Nanobody edits against an RcnB family protein

Target, an RcnB family protein from Pseudomonadota: MEPPRGIEQRPREFDRGYFAHNFQAHRGYRIGPWRAPPGYAYRRWHYGEFLPRAYWGPEFVLADFWLFGLDIPPVGYEWVRYGPDALLIDLRSGEVVQSVYDNFL

Starting nanobody, numbered sequentially along the chain: EVQLVESGGGLVQAGGSLRLSCVASGINVDDHPLAWYRQPPGNERDWVATIYEDRIHYADSVKGRFTVSRDNAKNTLYLQMNSLEPEDTATYYCWDYDDEIWGQGTLVTVSS

This is the structural model for those sequences.
């Protein structure tokens, strides 16, 4: 499945009012095992919280986010996998700006 | 060593106000993302509010009633709690996202 046209022209400005939500996914996507960082204990992250650095390294980035019903991230933001959840992260700070719970099996 | 020390908890009547303090050492309060959490008796800790630089975020349950602020000269984070309800009864904690350090907590009891 090809990436959406807008990926190359990602928004340069972040609209917090548009993104600042926690969603419950309508379905779960099976995409393989997730390898948790050391010391992992699952919890849900609310938008506006800050994810520890260990959880948003490049290995957790969902580069193919469109396959999982996730919005195109603005420049400087990326979707990461966190256990069953998808989290939209400000890569400068680790701020969670959107959460989609139970998006993965 | 990073330390966070909460104070200002106590007994207050419903509809009342209370201000909590979180004094930091080993960090500057304007350099780290910091949060207030609360743990009602017999329940899990719930996120209350986060502050980092000019970003302030509140849980829906407290929005409009609680205000986070800080005083960089005193290296202190504040939580101003207005229009308190019995459901706000909890131990309130300060949290440092970068260092993953909790304070010891301060008990707030809101009576009917």
């Amino acid at each position: 499945m090809e990436p959406p046209r807008g990926i190359e022209q990602r928004p340069r400005e972040f609209d917090r009012g548009y993104f600042a939500h926690n969603f419950q996914a309508h379905r779960g996507y099976r995409i393989g095992p997730w390898r948790a960082p050391p010391g992992y204990a699952y919890r849900r992250w609310h938008y506006g919280e800050f994810l520890p650095r260990a959880y948003w390294g490049p290995e957790f980035v969902l580069a193919d986010f469109w396959l999982f019903g996730l919005d195109i991230p603005p420049v400087g933001y990326e979707w990461v996998r966190y256990g069953p959840d998808a989290l939209l992260i400000d890569l400068r700070s680790g701020e969670v700006v959107q959460s989609v719970y139970d998006n993965f099996l | 060593e990073v330390q966070l020390v909460e104070s200002g908890g106590g007994l207050v009547q419903a509809g009342g106000s209370l201000r909590l303090s979180c004094v930091a050492s080993g960090i500057n309060v304007d350099d780290h993302p910091l949060a207030w959490y609360r743990q009602p008796p017999g329940n899990e800790r719930d996120w209350v509010a986060t502050i980092y630089e000019d970003r302030i975020h509140y849980a829906d349950s407290v929005k409009g009633r609680f205000t986070v602020s800080r005083d960089n000269a005193k290296n202190t984070l504040y939580l101003q709690m207005n229009s308190l309800e019995p459901e706000d009864t909890a131990t309130y904690y300060c949290w440092d996202y970068d260092d993953e350090i909790w304070g010891q907590g301060t008990l707030v009891t809101v009576s009917s």

All structures and binding outcomes here were computed, not measured.

The first mutant was Thr50Leu, in the binder's CDR2. Thr50 had hydrogen-bonded to the backbone of target Gly48 and rested against target Phe50. Swapping in leucine was predicted to leave a much weaker binder. No reliable pose emerged, perhaps because leucine was too bulky for the spot and lacked a hydroxyl.

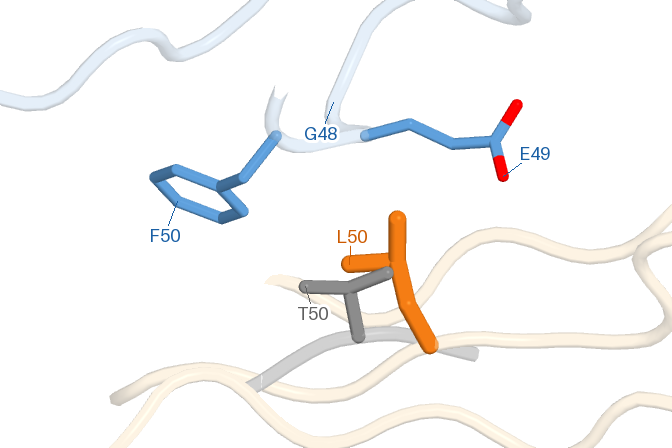
Thr50Leu beside target Gly48, Glu49 and Phe50, with the old side chain gray, the new one orange and target residues blue. Here and below, any dashes link polar atoms that lie close in one sampled model; the text counts only contacts that most of the models share.

Arg55Lys + Glu100Phe came next. CDR2 Arg55 had formed salt bridges with target Asp90 and Glu95 while lying near target Arg16, and CDR3 Glu100 had touched target Pro52. With both edits in place, the nanobody was expected to bind far worse. Its placement was uncertain, and neither edit could be blamed separately.

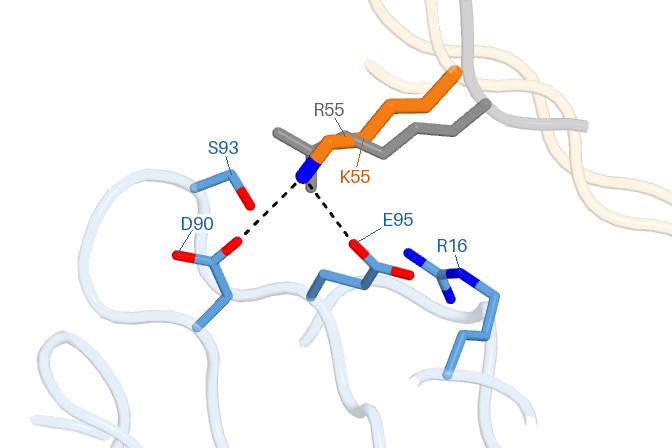
Arg55Lys with target Arg16, Asp90, Ser93 and Glu95.

Pro33Met + Thr50Glu + Tyr97Ile changed a residue in each CDR, all of which had touched target Phe50. Checked in silico, the mutant looked like a large downgrade. No dependable contacts could be read, though a carboxylate near target Glu49 may have been unfavorable.

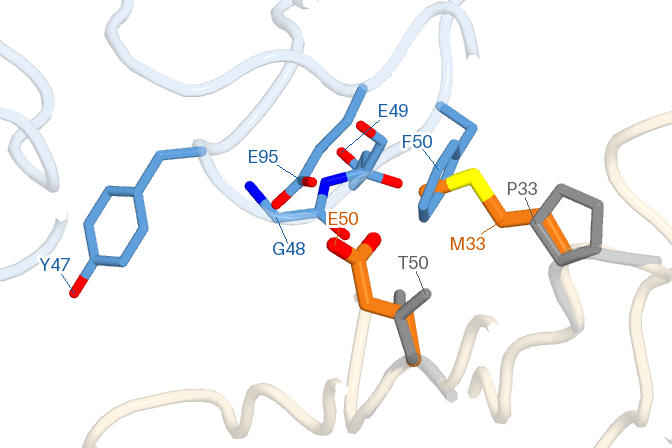
Thr50Glu and Pro33Met laid onto the earlier pose, near target Gly48, Glu49 and Phe50.

Tyr97Thr was tried alone on the starting design. The CDR3 tyrosine had lain against target Trp45, Glu49 and Phe50, hydrogen-bonding to Glu49. Swapping in threonine gave a stronger predicted binder. Thr97 touched target Phe50 and Pro52, binder Asp98 gained a salt bridge to target Arg53, and framework Trp47 reached target Gly48, while binder His57 left target Arg16. Removing the ring may have let CDR3 settle toward Pro52 and Arg53. This became the best design so far.

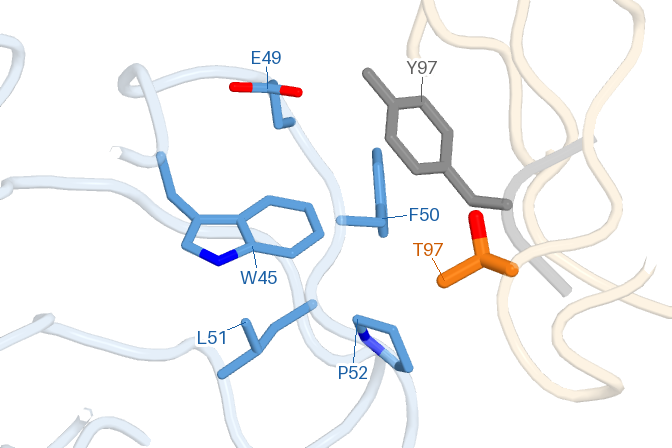
Tyr97Thr among target Trp45, Glu49, Phe50 and Pro52.

Pro33Val altered the CDR1 residue that had leaned on target Phe50. With valine in place, modelled binding was far worse. The complex could not be placed reliably, so contacts offered no explanation. Proline's rigidity may have mattered in this background.

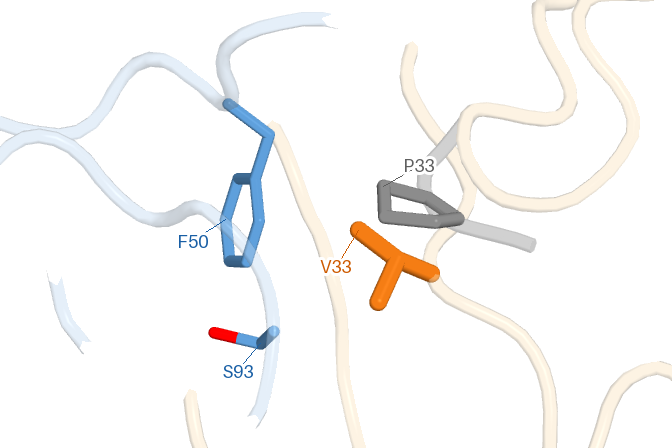
Pro33Val beside target Phe50 and Ser93.

Thr50Ile + Asp98Asn changed a contact with target Phe50 and the acid paired with target Arg53. In silico, the pair looked like a steep downgrade. There was no trustworthy pose. Extra bulk at binder position 50 and lost charge at 98 were both possible causes.

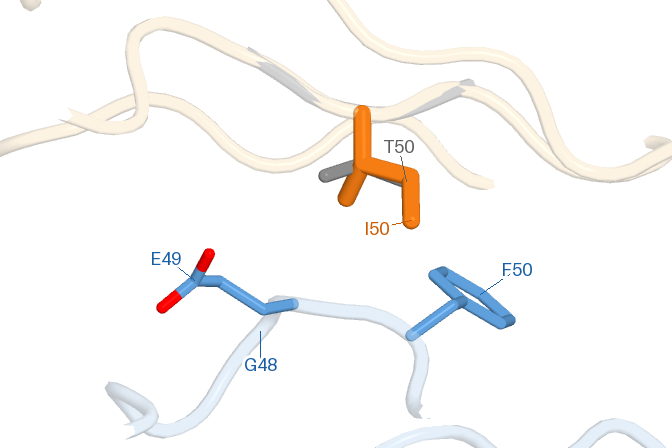
Thr50Ile laid onto the earlier pose, beside target Gly48, Glu49 and Phe50.

Thr50Phe + Arg55Gly + Glu100His followed. Binder Thr50 had touched target Phe50, Arg55 had engaged target Phe50, Asp90, Ser93 and Glu95, and Glu100 had met target Pro52. These swaps were predicted to weaken binding greatly. The binding mode was unresolved, possibly because a ring crowded position 50 while glycine removed the salt bridges.

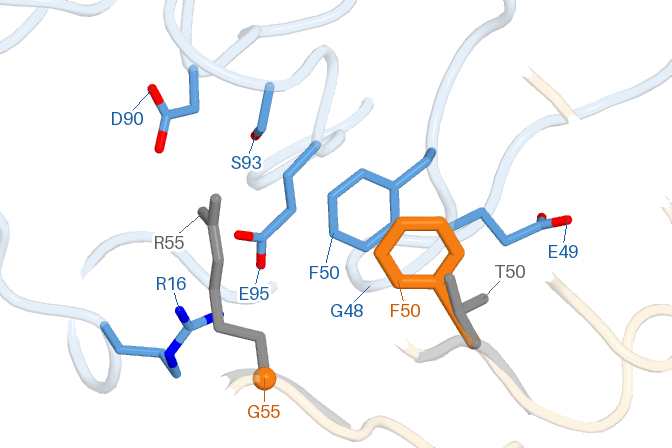
Arg55Gly and Thr50Phe laid onto the earlier pose, with target Gly48, Phe50, Asp90 and Glu95.

Tyr52Trp + Glu100Ser replaced a CDR2 ring that had rested on target Phe50 and Ser93, along with a contact to target Pro52. With these in place, the nanobody was expected to bind much worse. No clear arrangement emerged. The indole may have been too large, or serine too short.

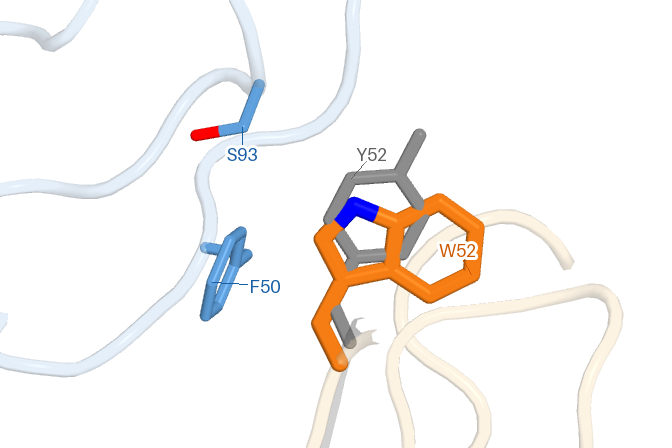
Tyr52Trp next to target Phe50 and Ser93.

Pro33Tyr + Tyr52Leu + Arg55Phe edited binder residues that had all bordered target Phe50. On computation, the mutant looked like a major downgrade. Its pose was doubtful, leaving the cause open, although phenylalanine could not have replaced arginine's pairing with the target's acids.

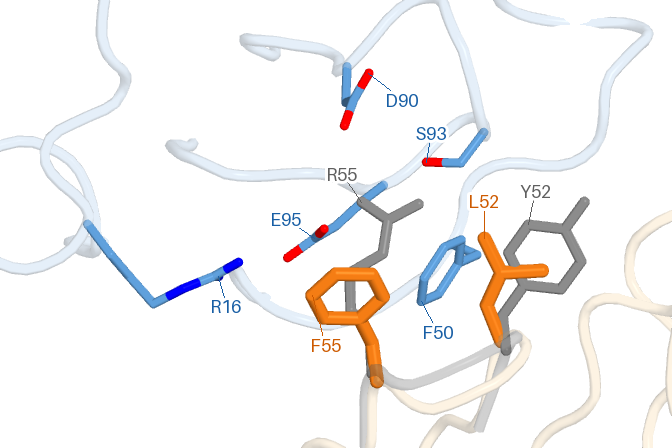
Arg55Phe and Tyr52Leu laid onto the earlier pose, near target Phe50, Asp90, Ser93 and Glu95.

Thr50Ser + Arg55Asn was also built on the Tyr97Thr design, where both old residues had touched target Phe50 and the arginine had bridged to target Asp90 and Glu95. Swapping in the pair left a stronger predicted binder. Ser50 kept the Phe50 contact and hydrogen-bonded to the backbone of target Gly48, while Asn55 only grazed target Arg16 and Phe50. The serine's bond may have outweighed the lost salt bridges, but neither edit was isolated. Both were carried forward.

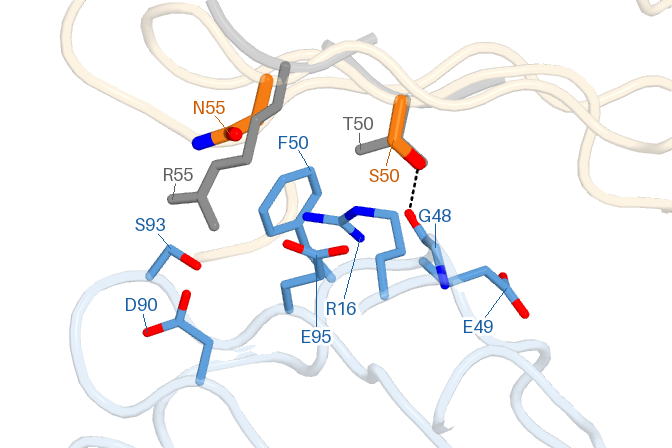
Arg55Asn and Thr50Ser with target Arg16, Gly48, Phe50, Asp90 and Glu95.

Pro33Val + Asn55Arg + Thr97Arg came next. Binder Pro33 had touched target Phe50, Asn55 had made only glancing contact, and Thr97 had met target Phe50 and Pro52. With all three edits in place, the nanobody was expected to bind better. Val33 still touched Phe50, and Arg55 regained its salt bridges. Arg97 lay along target Phe50, Leu51 and Pro52 and hydrogen-bonded to the backbones of target Leu51 and Ser93, despite the like charge of target Arg53 nearby. Binder Trp95 also reached Pro52. The added polar bonds probably helped, though no single edit could be credited. Valine had fared badly alone, so its effect apparently depended on its neighbors. This became the best design so far.

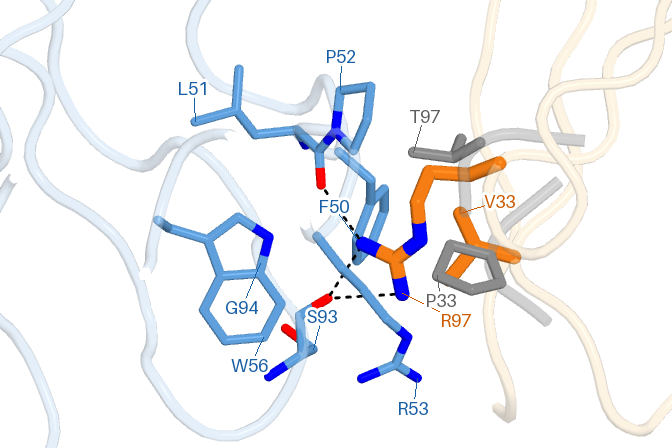
Thr97Arg and Pro33Val with target Phe50, Leu51, Pro52, Arg53 and Ser93.

Tyr52Trp + Arg97Val + Glu100Ile changed binder residues that had together covered target Phe50, Leu51, Pro52 and Ser93. Checked in silico, it looked like a large downgrade. No credible pose was found. Valine could not have made arginine's hydrogen bonds, and tryptophan at 52 was again a suspect.

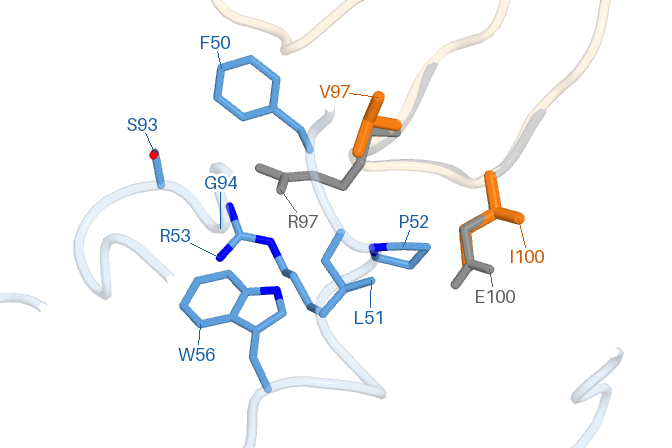
Arg97Val and Glu100Ile laid onto the earlier pose, near target Phe50, Leu51, Pro52 and Ser93.

Asp98Thr edited the CDR3 partner of target Arg53. Swapping in threonine was predicted to leave a far weaker binder. Thr98 held no consistent contact, binder Glu100 came off target Pro52, and binder Arg97 no longer sat near Arg53. This single edit suggested that the salt bridge had anchored the loop.

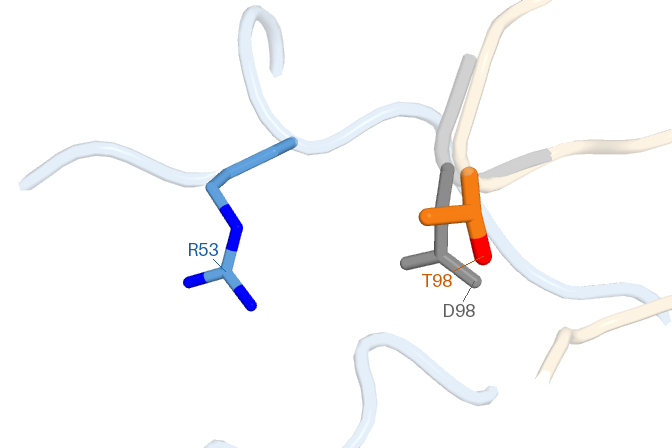
Asp98Thr with target Arg53.

Arg97Ser + Asp98Glu replaced the arginine bonded to the target backbone and the aspartate paired with target Arg53. With both in place, computed binding was much worse. The nanobody shifted, Ser97 hydrogen-bonded to the backbone of target Phe50, and Glu98 merely brushed Arg53. Keeping the negative charge was apparently not enough, at least without Arg97.

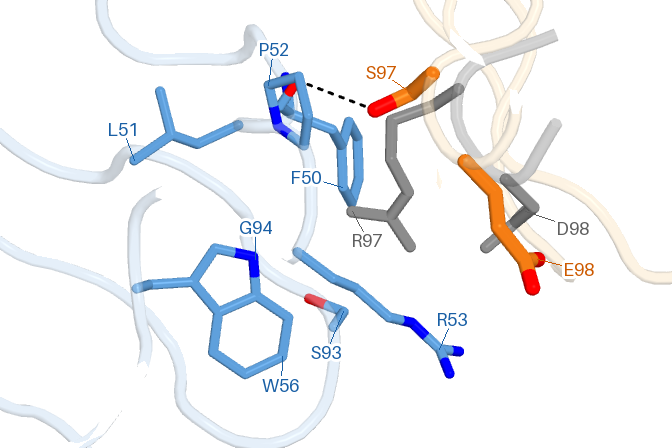
Arg97Ser and Asp98Glu with target Phe50, Leu51, Pro52 and Arg53.

Ser50Gly + Arg55Gln changed the hydroxyl bonded to target Gly48 and the charge facing target Asp90 and Glu95. In silico, this looked like a sharp downgrade. The docking was uncertain, but giving up the hydrogen bond and the salt bridges together may have left CDR2 poorly held.

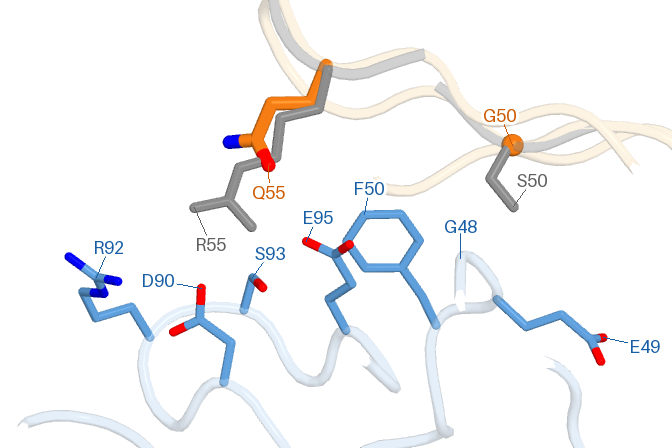
Arg55Gln and Ser50Gly laid onto the earlier pose, with target Gly48, Phe50, Asp90 and Glu95.

His57Lys + Trp95Val followed. CDR2 His57 had touched target Gly48 and Phe50 and hydrogen-bonded to target Glu95, while CDR3 Trp95 had rested on target Pro52. The swaps were predicted to leave a much weaker binder. No reliable complex emerged. Either ring may have supplied a shape that its replacement lacked.

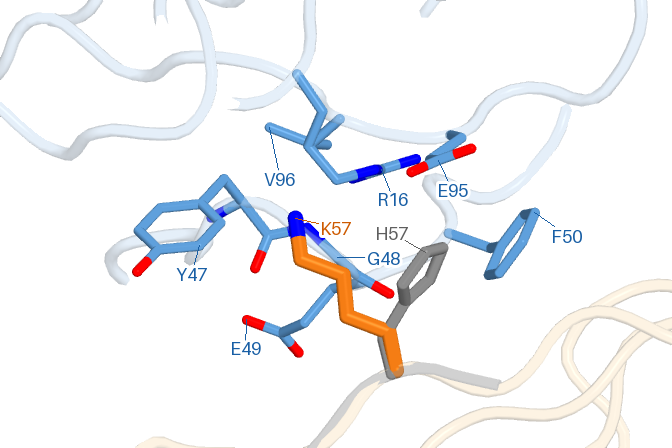
His57Lys near target Gly48, Phe50 and Glu95.

The overall best design came from the Pro33Val + Asn55Arg + Thr97Arg mutant. It differed from the start by Pro33Val + Thr50Ser + Tyr97Arg and was predicted to bind far better, with a confidently modelled interface.

Final sequence: EVQLVESGGGLVQAGGSLRLSCVASGINVDDHVLAWYRQPPGNERDWVASIYEDRIHYADSVKGRFTVSRDNAKNTLYLQMNSLEPEDTATYYCWDRDDEIWGQGTLVTVSS

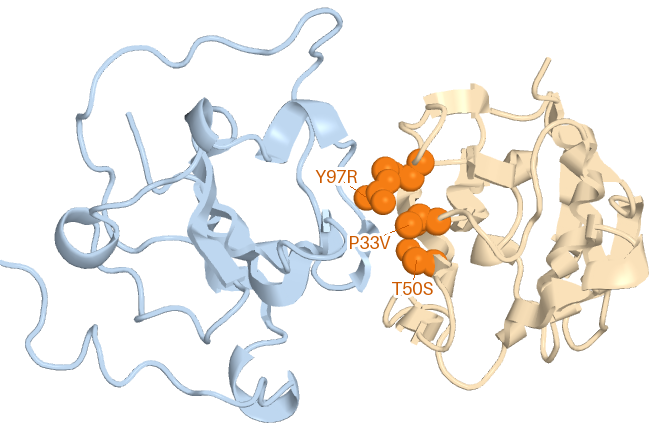
The whole final complex, with the target pale blue, the binder pale orange and side chains that differ from the start as orange spheres.

The predictions favored a binder that surrounded target Phe50, here with Val33, Ser50, Tyr52, His57 and Arg97, and added polar bonds around that packing. Binder position 50 suited a small hydroxyl able to reach the backbone of target Gly48. At 97, threonine beat tyrosine, and the best design had an arginine bonded to the target backbone. Aspartate at 98, facing target Arg53, was the best-supported charge pair. Arginine at 55 complemented target Asp90 and Glu95, although asparagine was accepted alongside Ser50. Binder Trp95 and Glu100 covered target Pro52. Framework Tyr37 bonded to target Arg43 and Glu49, and framework Trp47 lay on target His46, Gly48 and Glu49, but neither was varied.

The predictions disfavored losing binder Asp98 or putting a bulky residue at 50, and valine at 33 was tolerated only with other edits. Every mutant that changed binder Tyr52, His57, Trp95 or Glu100 also fared badly, but always with several edits at once, so their individual importance remained uncertain.